User: What chemical problem does this site on YabP, a sporulation protein from Bacillota, pose for an antibody?

Advisor: It is mostly strand, with hydrophobic side chains set among polar and charged ones. A binder has to cover the greasy patches while supplying partners for any backbone and polar groups it buries. Every structure and binding verdict here comes from computation, not experiment.

User: These are the sequences, numbered sequentially along each chain, with HC for heavy and LC for light.

Target: MEDKIIQILSLENRERLNITGVEKVDNFNDEVVILSTNKGKLTIKGINLTINKLNVDEGKITTNGQINSLIYTENNKEKVGLIKKLFR

Starting Fv: VH: QVQLVQSGAEVKKPGASVKVSCRASGYTYKYYFIHWVRQAPGQGLEWMGWSLHGSGNPNYTQKFQGRVTLTTDTSINTAYMELSRLRPDDTAVYYCARLAWDVSSEDDNLPWGQGTLVTVSS VL: QSVLTQPPSASGSPGQSVTISCTGTSNDNVRYGDISWYQHHPGKAPKLMIYEDSKRPSGVPDRFSGSKSGNTASLTVSGLQAEDEADYYCNSRGGGNIVVFGGGTKLTVL

The two are predicted to dock like this:
Amino acid sequence: MEDKIIQILSLENRERLNITGVEKVDNFNDEVVILSTNKGKLTIKGINLTINKLNVDEGKITTNGQINSLIYTENNKEKVGLIKKLFR
Amino acid sequence: QVQLVQSGAEVKKPGASVKVSCRASGYTYKYYFIHWVRQAPGQGLEWMGWSLHGSGNPNYTQKFQGRVTLTTDTSINTAYMELSRLRPDDTAVYYCARLAWDVSSEDDNLPWGQGTLVTVSS
Amino acid sequence: QSVLTQPPSASGSPGQSVTISCTGTSNDNVRYGDISWYQHHPGKAPKLMIYEDSKRPSGVPDRFSGSKSGNTASLTVSGLQAEDEADYYCNSRGGGNIVVFGGGTKLTVL
């Protein structure tokens, strides 16, 4: 099917996050996962974050850990200036 | 089925560098983790780090910071591990591997490479 | 840093059961993380026997079982056979996909 992938997020117990529509893993460590997605940049913050399943060709990722926040930013990938971070 | 084939054994002197290759076949993914694990004689398995094929963001243990470089060449589905400033206690069999948490299907092949013996001697 | 402690050796007679433990020491990697078990025969690459604490990959006999209680994971090998003689490693993962192997257990079939 050539239509855009419908993005789905499934968060279980704030400990397991399944995400579709993922195009690229931009950054990853134990406190943050940053993804480029068909719905914009997604920043996931937490504690002891892991990536358990990675299938970017199908646009799927599974992240485990204590999930503290999920934040979408603008689709056009404009830089988020320091001033915008201060007033969010 | 996914297979990992590593480059051949190497003999090096202290202070030299070694670069071990790990060519993957049968992958359909653009992005996947390749882990590097070594085993020195009489020792257990020691994890060194991973590279995310298709990305420039490797991760390593603190022990190997500054000495290990993990890279990938997506045009030939090959991962590389380069270890610099070699010491005799770097003598080990070096494996590249896919580990269980990279894929959740019980039917998936989670291969290890055949291993590459690196001998460091004066 | 996470440490996974295994007994250095274990033994059993053919047909018996042997259990190998894997205990986390400080970071709860065992309690809250997924544990895998690898079998390693000398001269071969390690083979995955158990993942996600208790699941078996295709081709692994059901006499290999994994379990976890609190901060200790266990691999049980029932119906012990000569080819089960090998080194066994538990394996966990921490944040940032940092990987830890246990020290290994040499299983001897008597």

How does the Fv sit?

Advisor: HC F33, W50 and L52 cover target V25, F28, I51 and L54 between them, while CDR-H1 reaches target N55 to D57. In CDR-L3, LC R93, G96 and N97 lie along target L49 to N52. This is the first template, and any variant that outranks the template replaces it.

User: What happens with HC Y29S, HC N57W and LC G95S?

Advisor: Predicted affinity falls. HC Y29 packs against target N55 and D57 and makes a backbone hydrogen bond to D57, which serine only grazes. HC W57 merely brushes the target. LC S95 gains a hydrogen bond to target N48, apparently too little to compensate.

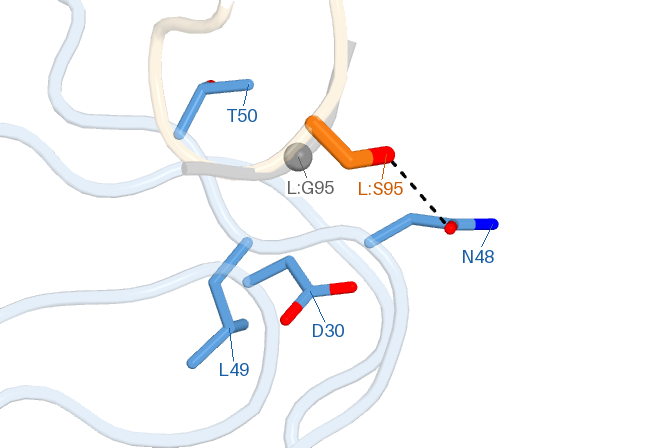
LC G95S beside target D30, N48, L49 and T50, with the old side chain gray, the new one orange and target residues blue. These views use one predicted model apiece and draw its polar contacts as dashes; the text counts only contacts that most of the models share.

User: And HC D102Y with LC G95K?

Advisor: This is a much poorer predicted binder, with no reliable pose. Both original residues lightly touch the target, HC D102 at N52 to L54 and LC G95 around N48. Larger side chains may crowd either spot.

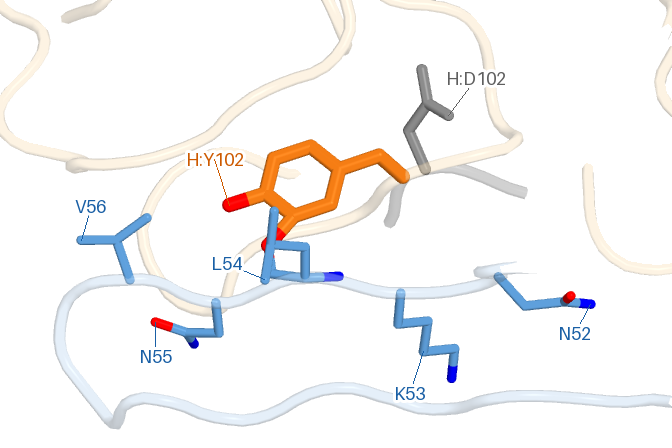
HC D102Y with target N52 to V56.

User: What about HC K30S and LC N29Y?

Advisor: Predicted affinity rises, making this the template. In CDR-H1, serine keeps the lysine's backbone hydrogen bond to target D57 and adds a side-chain bond, as a short hydroxyl readily does with a carboxylate. LC position 29 has no steady contact either way. Serine is the likelier contributor, though it is not tested alone.

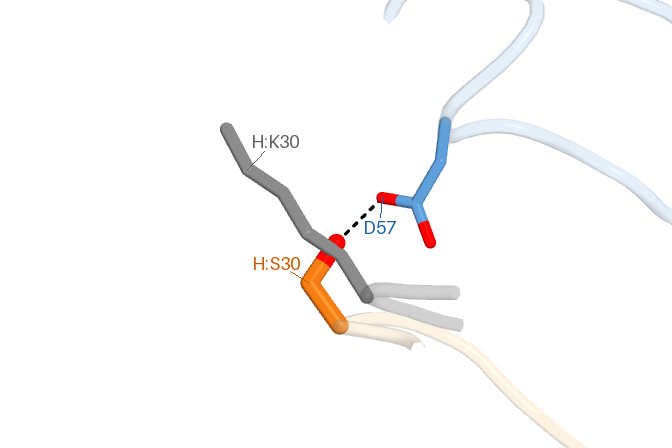
HC K30S with target D57.

User: How do HC Y31F, HC S104D and LC G96N fare?

Advisor: The variant is predicted to bind far worse and cannot be placed with confidence. In the template, HC Y31 rests on target L54 and V56, HC S104 has no steady contact, and LC G96 pairs backbones with target L49. Losing the tyrosine hydroxyl, adding a charge or crowding that pairing could each be responsible.

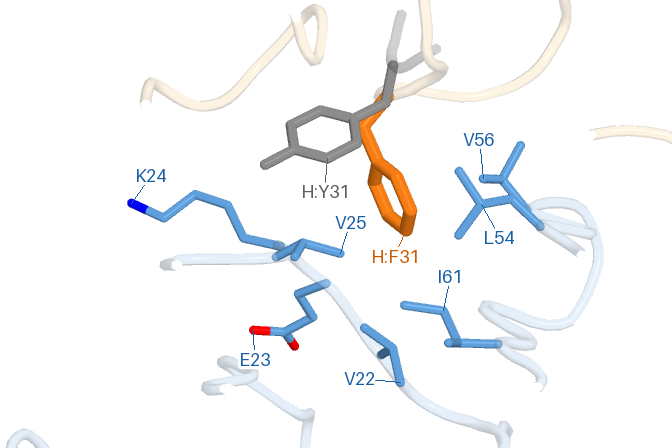
HC Y31F with target V22 to V25, L54, V56 and I61.

User: What do HC W101L and LC G95P do?

Advisor: They give a better predicted binder, and both carry forward. Proline packs against target N48, which glycine only skims, and LC N97 regains packing on target I51 that lapsed in the previous template. Proline may steady CDR-L3 by restricting its backbone. In CDR-H3, leucine grazes target N52 where tryptophan has no steady contact, so it may help too.

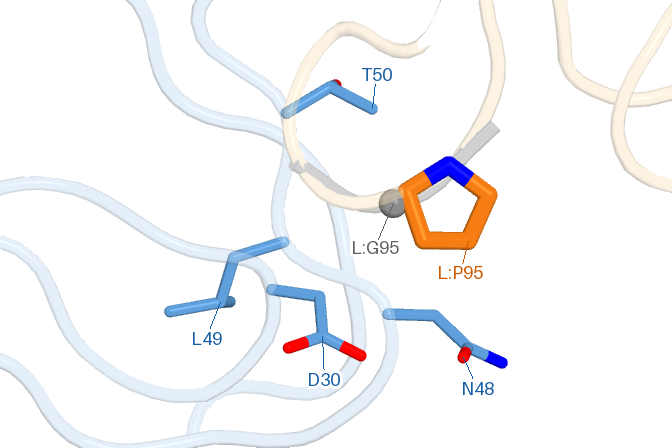
LC G95P with target D30, N48, L49 and T50.

User: And arginines, as HC Y31R and HC S55R?

Advisor: Predicted affinity falls sharply. HC R31 keeps the tyrosine's contact with target V56 and bonds to the target E23 backbone, but stops packing on K24. In CDR-H2, HC R55 loses serine's hydrogen bond to the target V25 backbone. Long, flexible cations seem poor substitutes for a flat ring and a short hydroxyl.

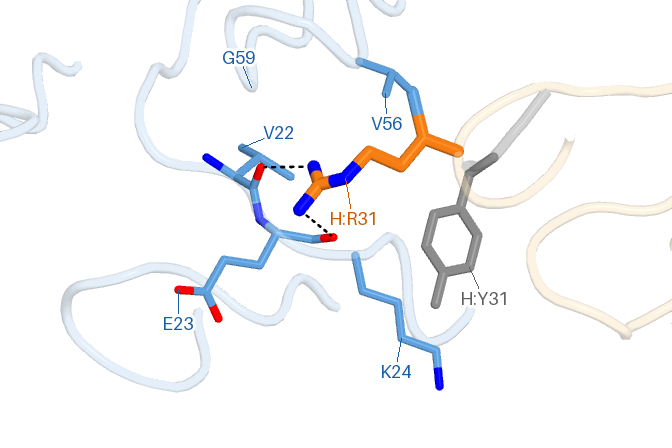
HC Y31R with target V22, E23, K24, V56 and G59.

User: What comes of HC Y29P, LC I35V and LC G94A?

Advisor: This is expected to be a much weaker binder. Proline gives up the tyrosine's packing on target D57 and might distort CDR-H1. LC position 35 still lacks steady contact, and A94 skims target T50 just as glycine does. These small contact changes do not fully explain the drop.

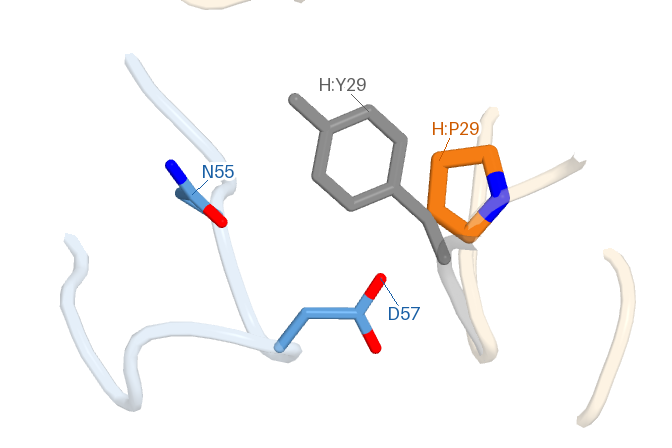
HC Y29P with target N55 and D57.

User: How about LC E52N, G96Y and N97Y?

Advisor: Predicted affinity falls steeply, and no dependable pose emerges. In the template, LC E52 sits near target K53, LC G96 bonds to target L49, and LC N97 packs on target F28 and I51 while bonding to the I51 backbone. Adjacent tyrosines may overfill this close fit, and removing an acid near lysine could also cost.

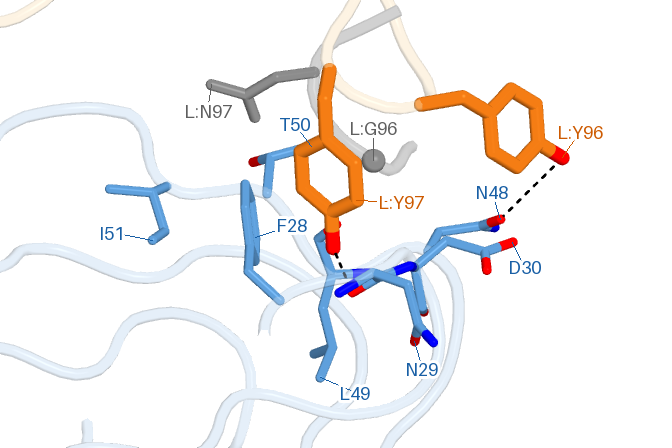
LC N97Y and G96Y with target F28 to D30 and N48 to I51.

User: And HC Y29G with LC G96Q?

Advisor: The pair is predicted to bind far worse, with its placement uncertain. Glycine removes the ring that lies on target D57, while glutamine adds bulk at the backbone pairing with target L49. Asparagine, tyrosine and glutamine at LC 96 all accompany an unreliable pose, suggesting that the turn needs glycine's small size or flexibility.

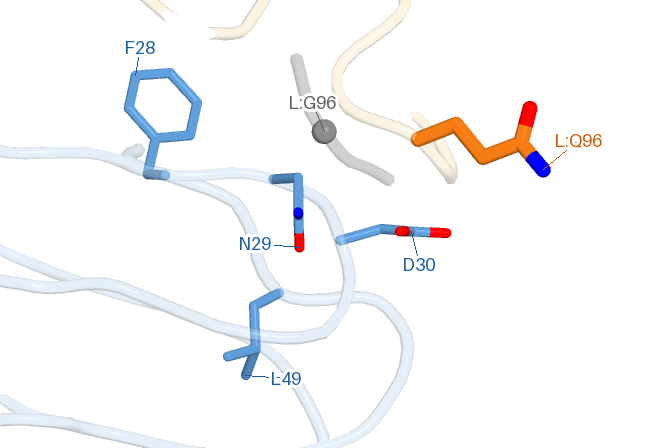
LC G96Q with target F28, N29, D30 and L49.

User: What follows from HC D102N, HC S104E and LC R93L?

Advisor: The result is a far poorer predicted binder without a trustworthy pose. In the template, HC D102 skirts target I51 to L54, HC S104 packs on target K53, and LC R93 lies against target T50 and N52. Leucine may suit those polar neighbours poorly, and a glutamate near K53 does not rescue the combination.

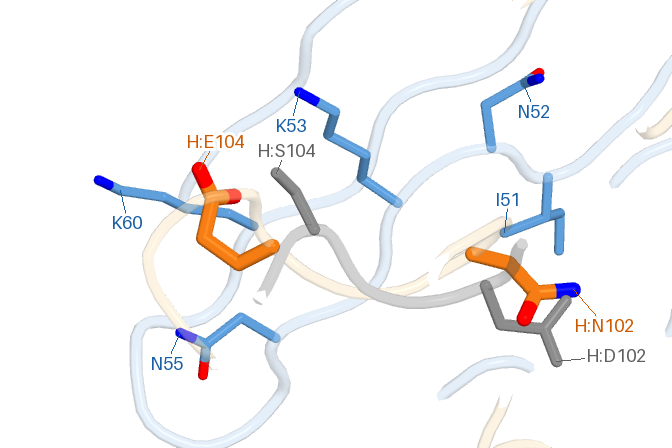
HC D102N and S104E with target I51, N52, K53, N55 and K60.

User: What about HC N57L, A100Y and S105E?

Advisor: This is expected to be a stronger binder and becomes the template. HC E105 forms a salt bridge with target K53, where serine has no steady contact. HC L57 trades a hydrogen bond to the target D26 backbone for packing on N27. HC position 100 has no steady contact before or after.

HC Y31 also gains packing on target V25 and L54 and a bond to the V25 backbone, while HC Y29, HC F33 and LC R93 lose some packing. The charge pair is a plausible cause of the gain, but credit cannot be divided.

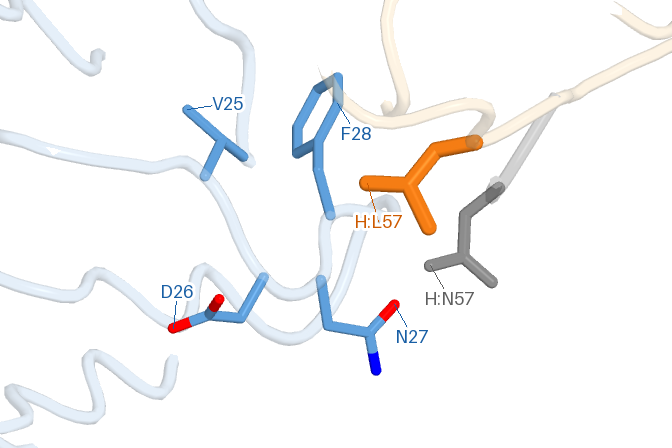
HC N57L with target V25 to F28.

User: How do HC L57F and LC N97H compare?

Advisor: Predicted affinity falls a long way. Phenylalanine only brushes target N27, where leucine packs. Histidine keeps asparagine's contacts and adds target T50, yet elsewhere HC Y31 loses its bond to target V25 and HC V103 its hold on target N55. The rings may shift the whole Fv.

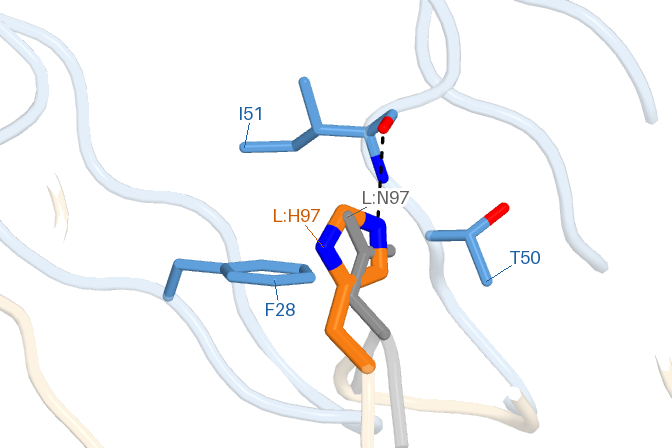
LC N97H with target F28, T50 and I51.

User: And HC F33L with HC L57M?

Advisor: The variant is predicted to bind much worse. Methionine keeps target N27 and reaches F28, but HC L33 loses the phenylalanine's packing on target F28 and I51. HC Y31, L52 and V103 shed contacts too. Leucine is probably too small to fill this hydrophobic centre.

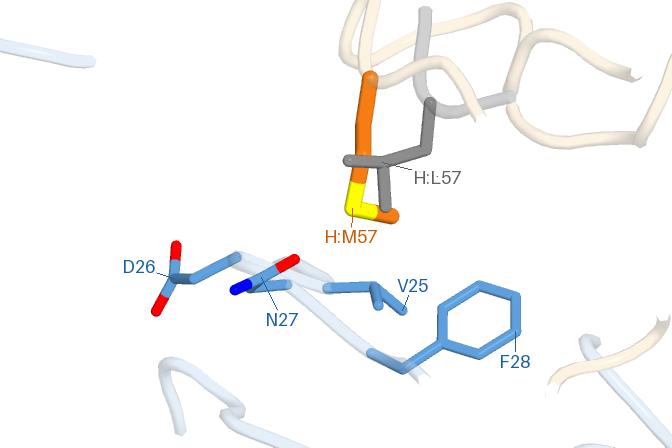
HC L57M with target V25 to F28.

User: What happens with HC L101N and LC N97Y?

Advisor: This is a far poorer predicted binder. HC N101 preserves the backbone bond to target K53. LC Y97, however, packs only on target T50, abandoning F28 and I51, and HC L57 loses target N27. Tyrosine seems unable to occupy asparagine's niche.

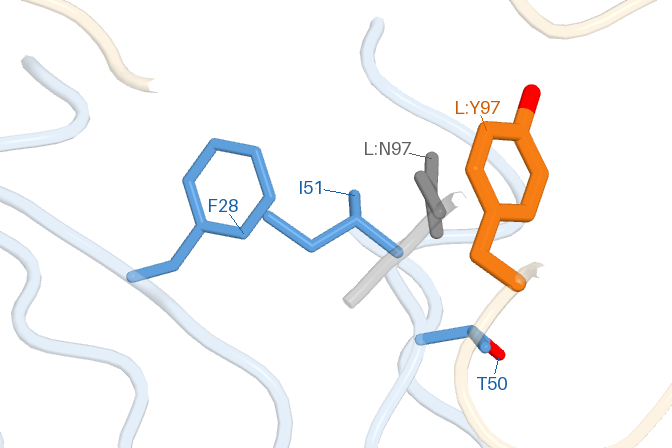
LC N97Y with target F28, T50 and I51.

User: And serines, as HC L57S and LC N97S?

Advisor: This is expected to be a much weaker binder, with no convincing pose. Serine is probably too short to reproduce either leucine's packing on target N27 or asparagine's contacts with target F28 and I51.

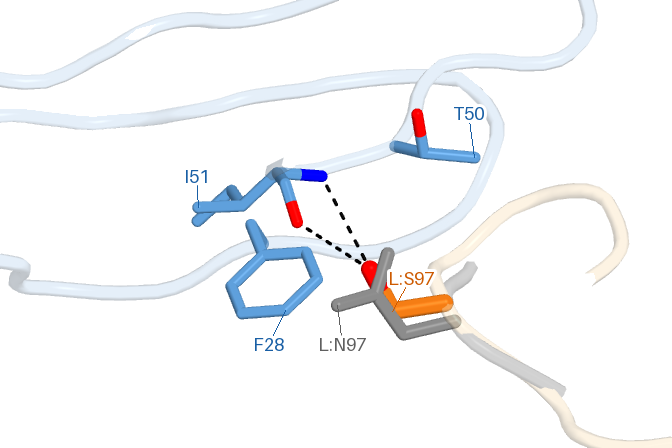
LC N97S with target F28, T50 and I51.

User: Which design ranks highest overall?

Advisor: The template carrying HC K30S, N57L, A100Y, W101L and S105E, plus LC N29Y and G95P. It is predicted to bind far better than the start, with a confidently modelled interface.

Its sequence: VH: QVQLVQSGAEVKKPGASVKVSCRASGYTYSYYFIHWVRQAPGQGLEWMGWSLHGSGLPNYTQKFQGRVTLTTDTSINTAYMELSRLRPDDTAVYYCARLYLDVSEEDDNLPWGQGTLVTVSS VL: QSVLTQPPSASGSPGQSVTISCTGTSNDYVRYGDISWYQHHPGKAPKLMIYEDSKRPSGVPDRFSGSKSGNTASLTVSGLQAEDEADYYCNSRGPGNIVVFGGGTKLTVL

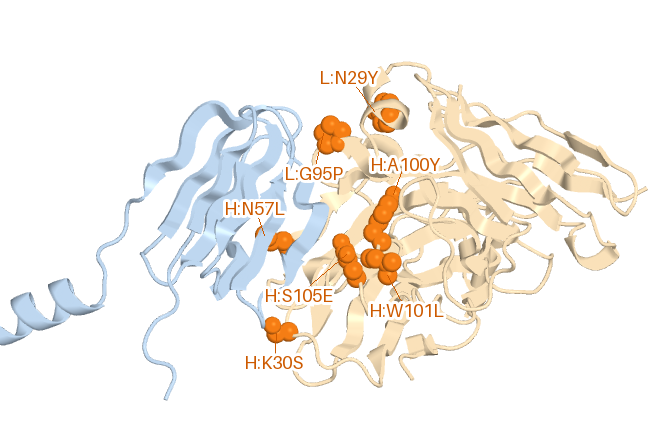
The final complex, with the target pale blue, the binder pale orange and side chains that differ from the start as orange spheres.

User: What does this target want from a binder?

Advisor: The predictions favor aromatic cover for target F28 and I51, from HC F33 with W50 also on F28, and packing on target V25 and L54 from HC Y31 and L52. They favor satisfying the target's backbone too: HC 101 to 103 bond along K53 to N55, HC Y31 to V25, LC G96 to L49 and LC N97 to I51.

Around that core, they favor a small hydroxyl at HC 30 for target D57, acids at HC 105 and LC 52 for target K53, leucine at HC 57 against target N27, and proline at LC 95 against target N48.

They disfavor any side chain at LC 96, rings or serine at LC 97, shrinking HC Y29 or F33, and arginine at HC 31 and 55. Every variant combines mutations, so these single-position preferences remain inferences.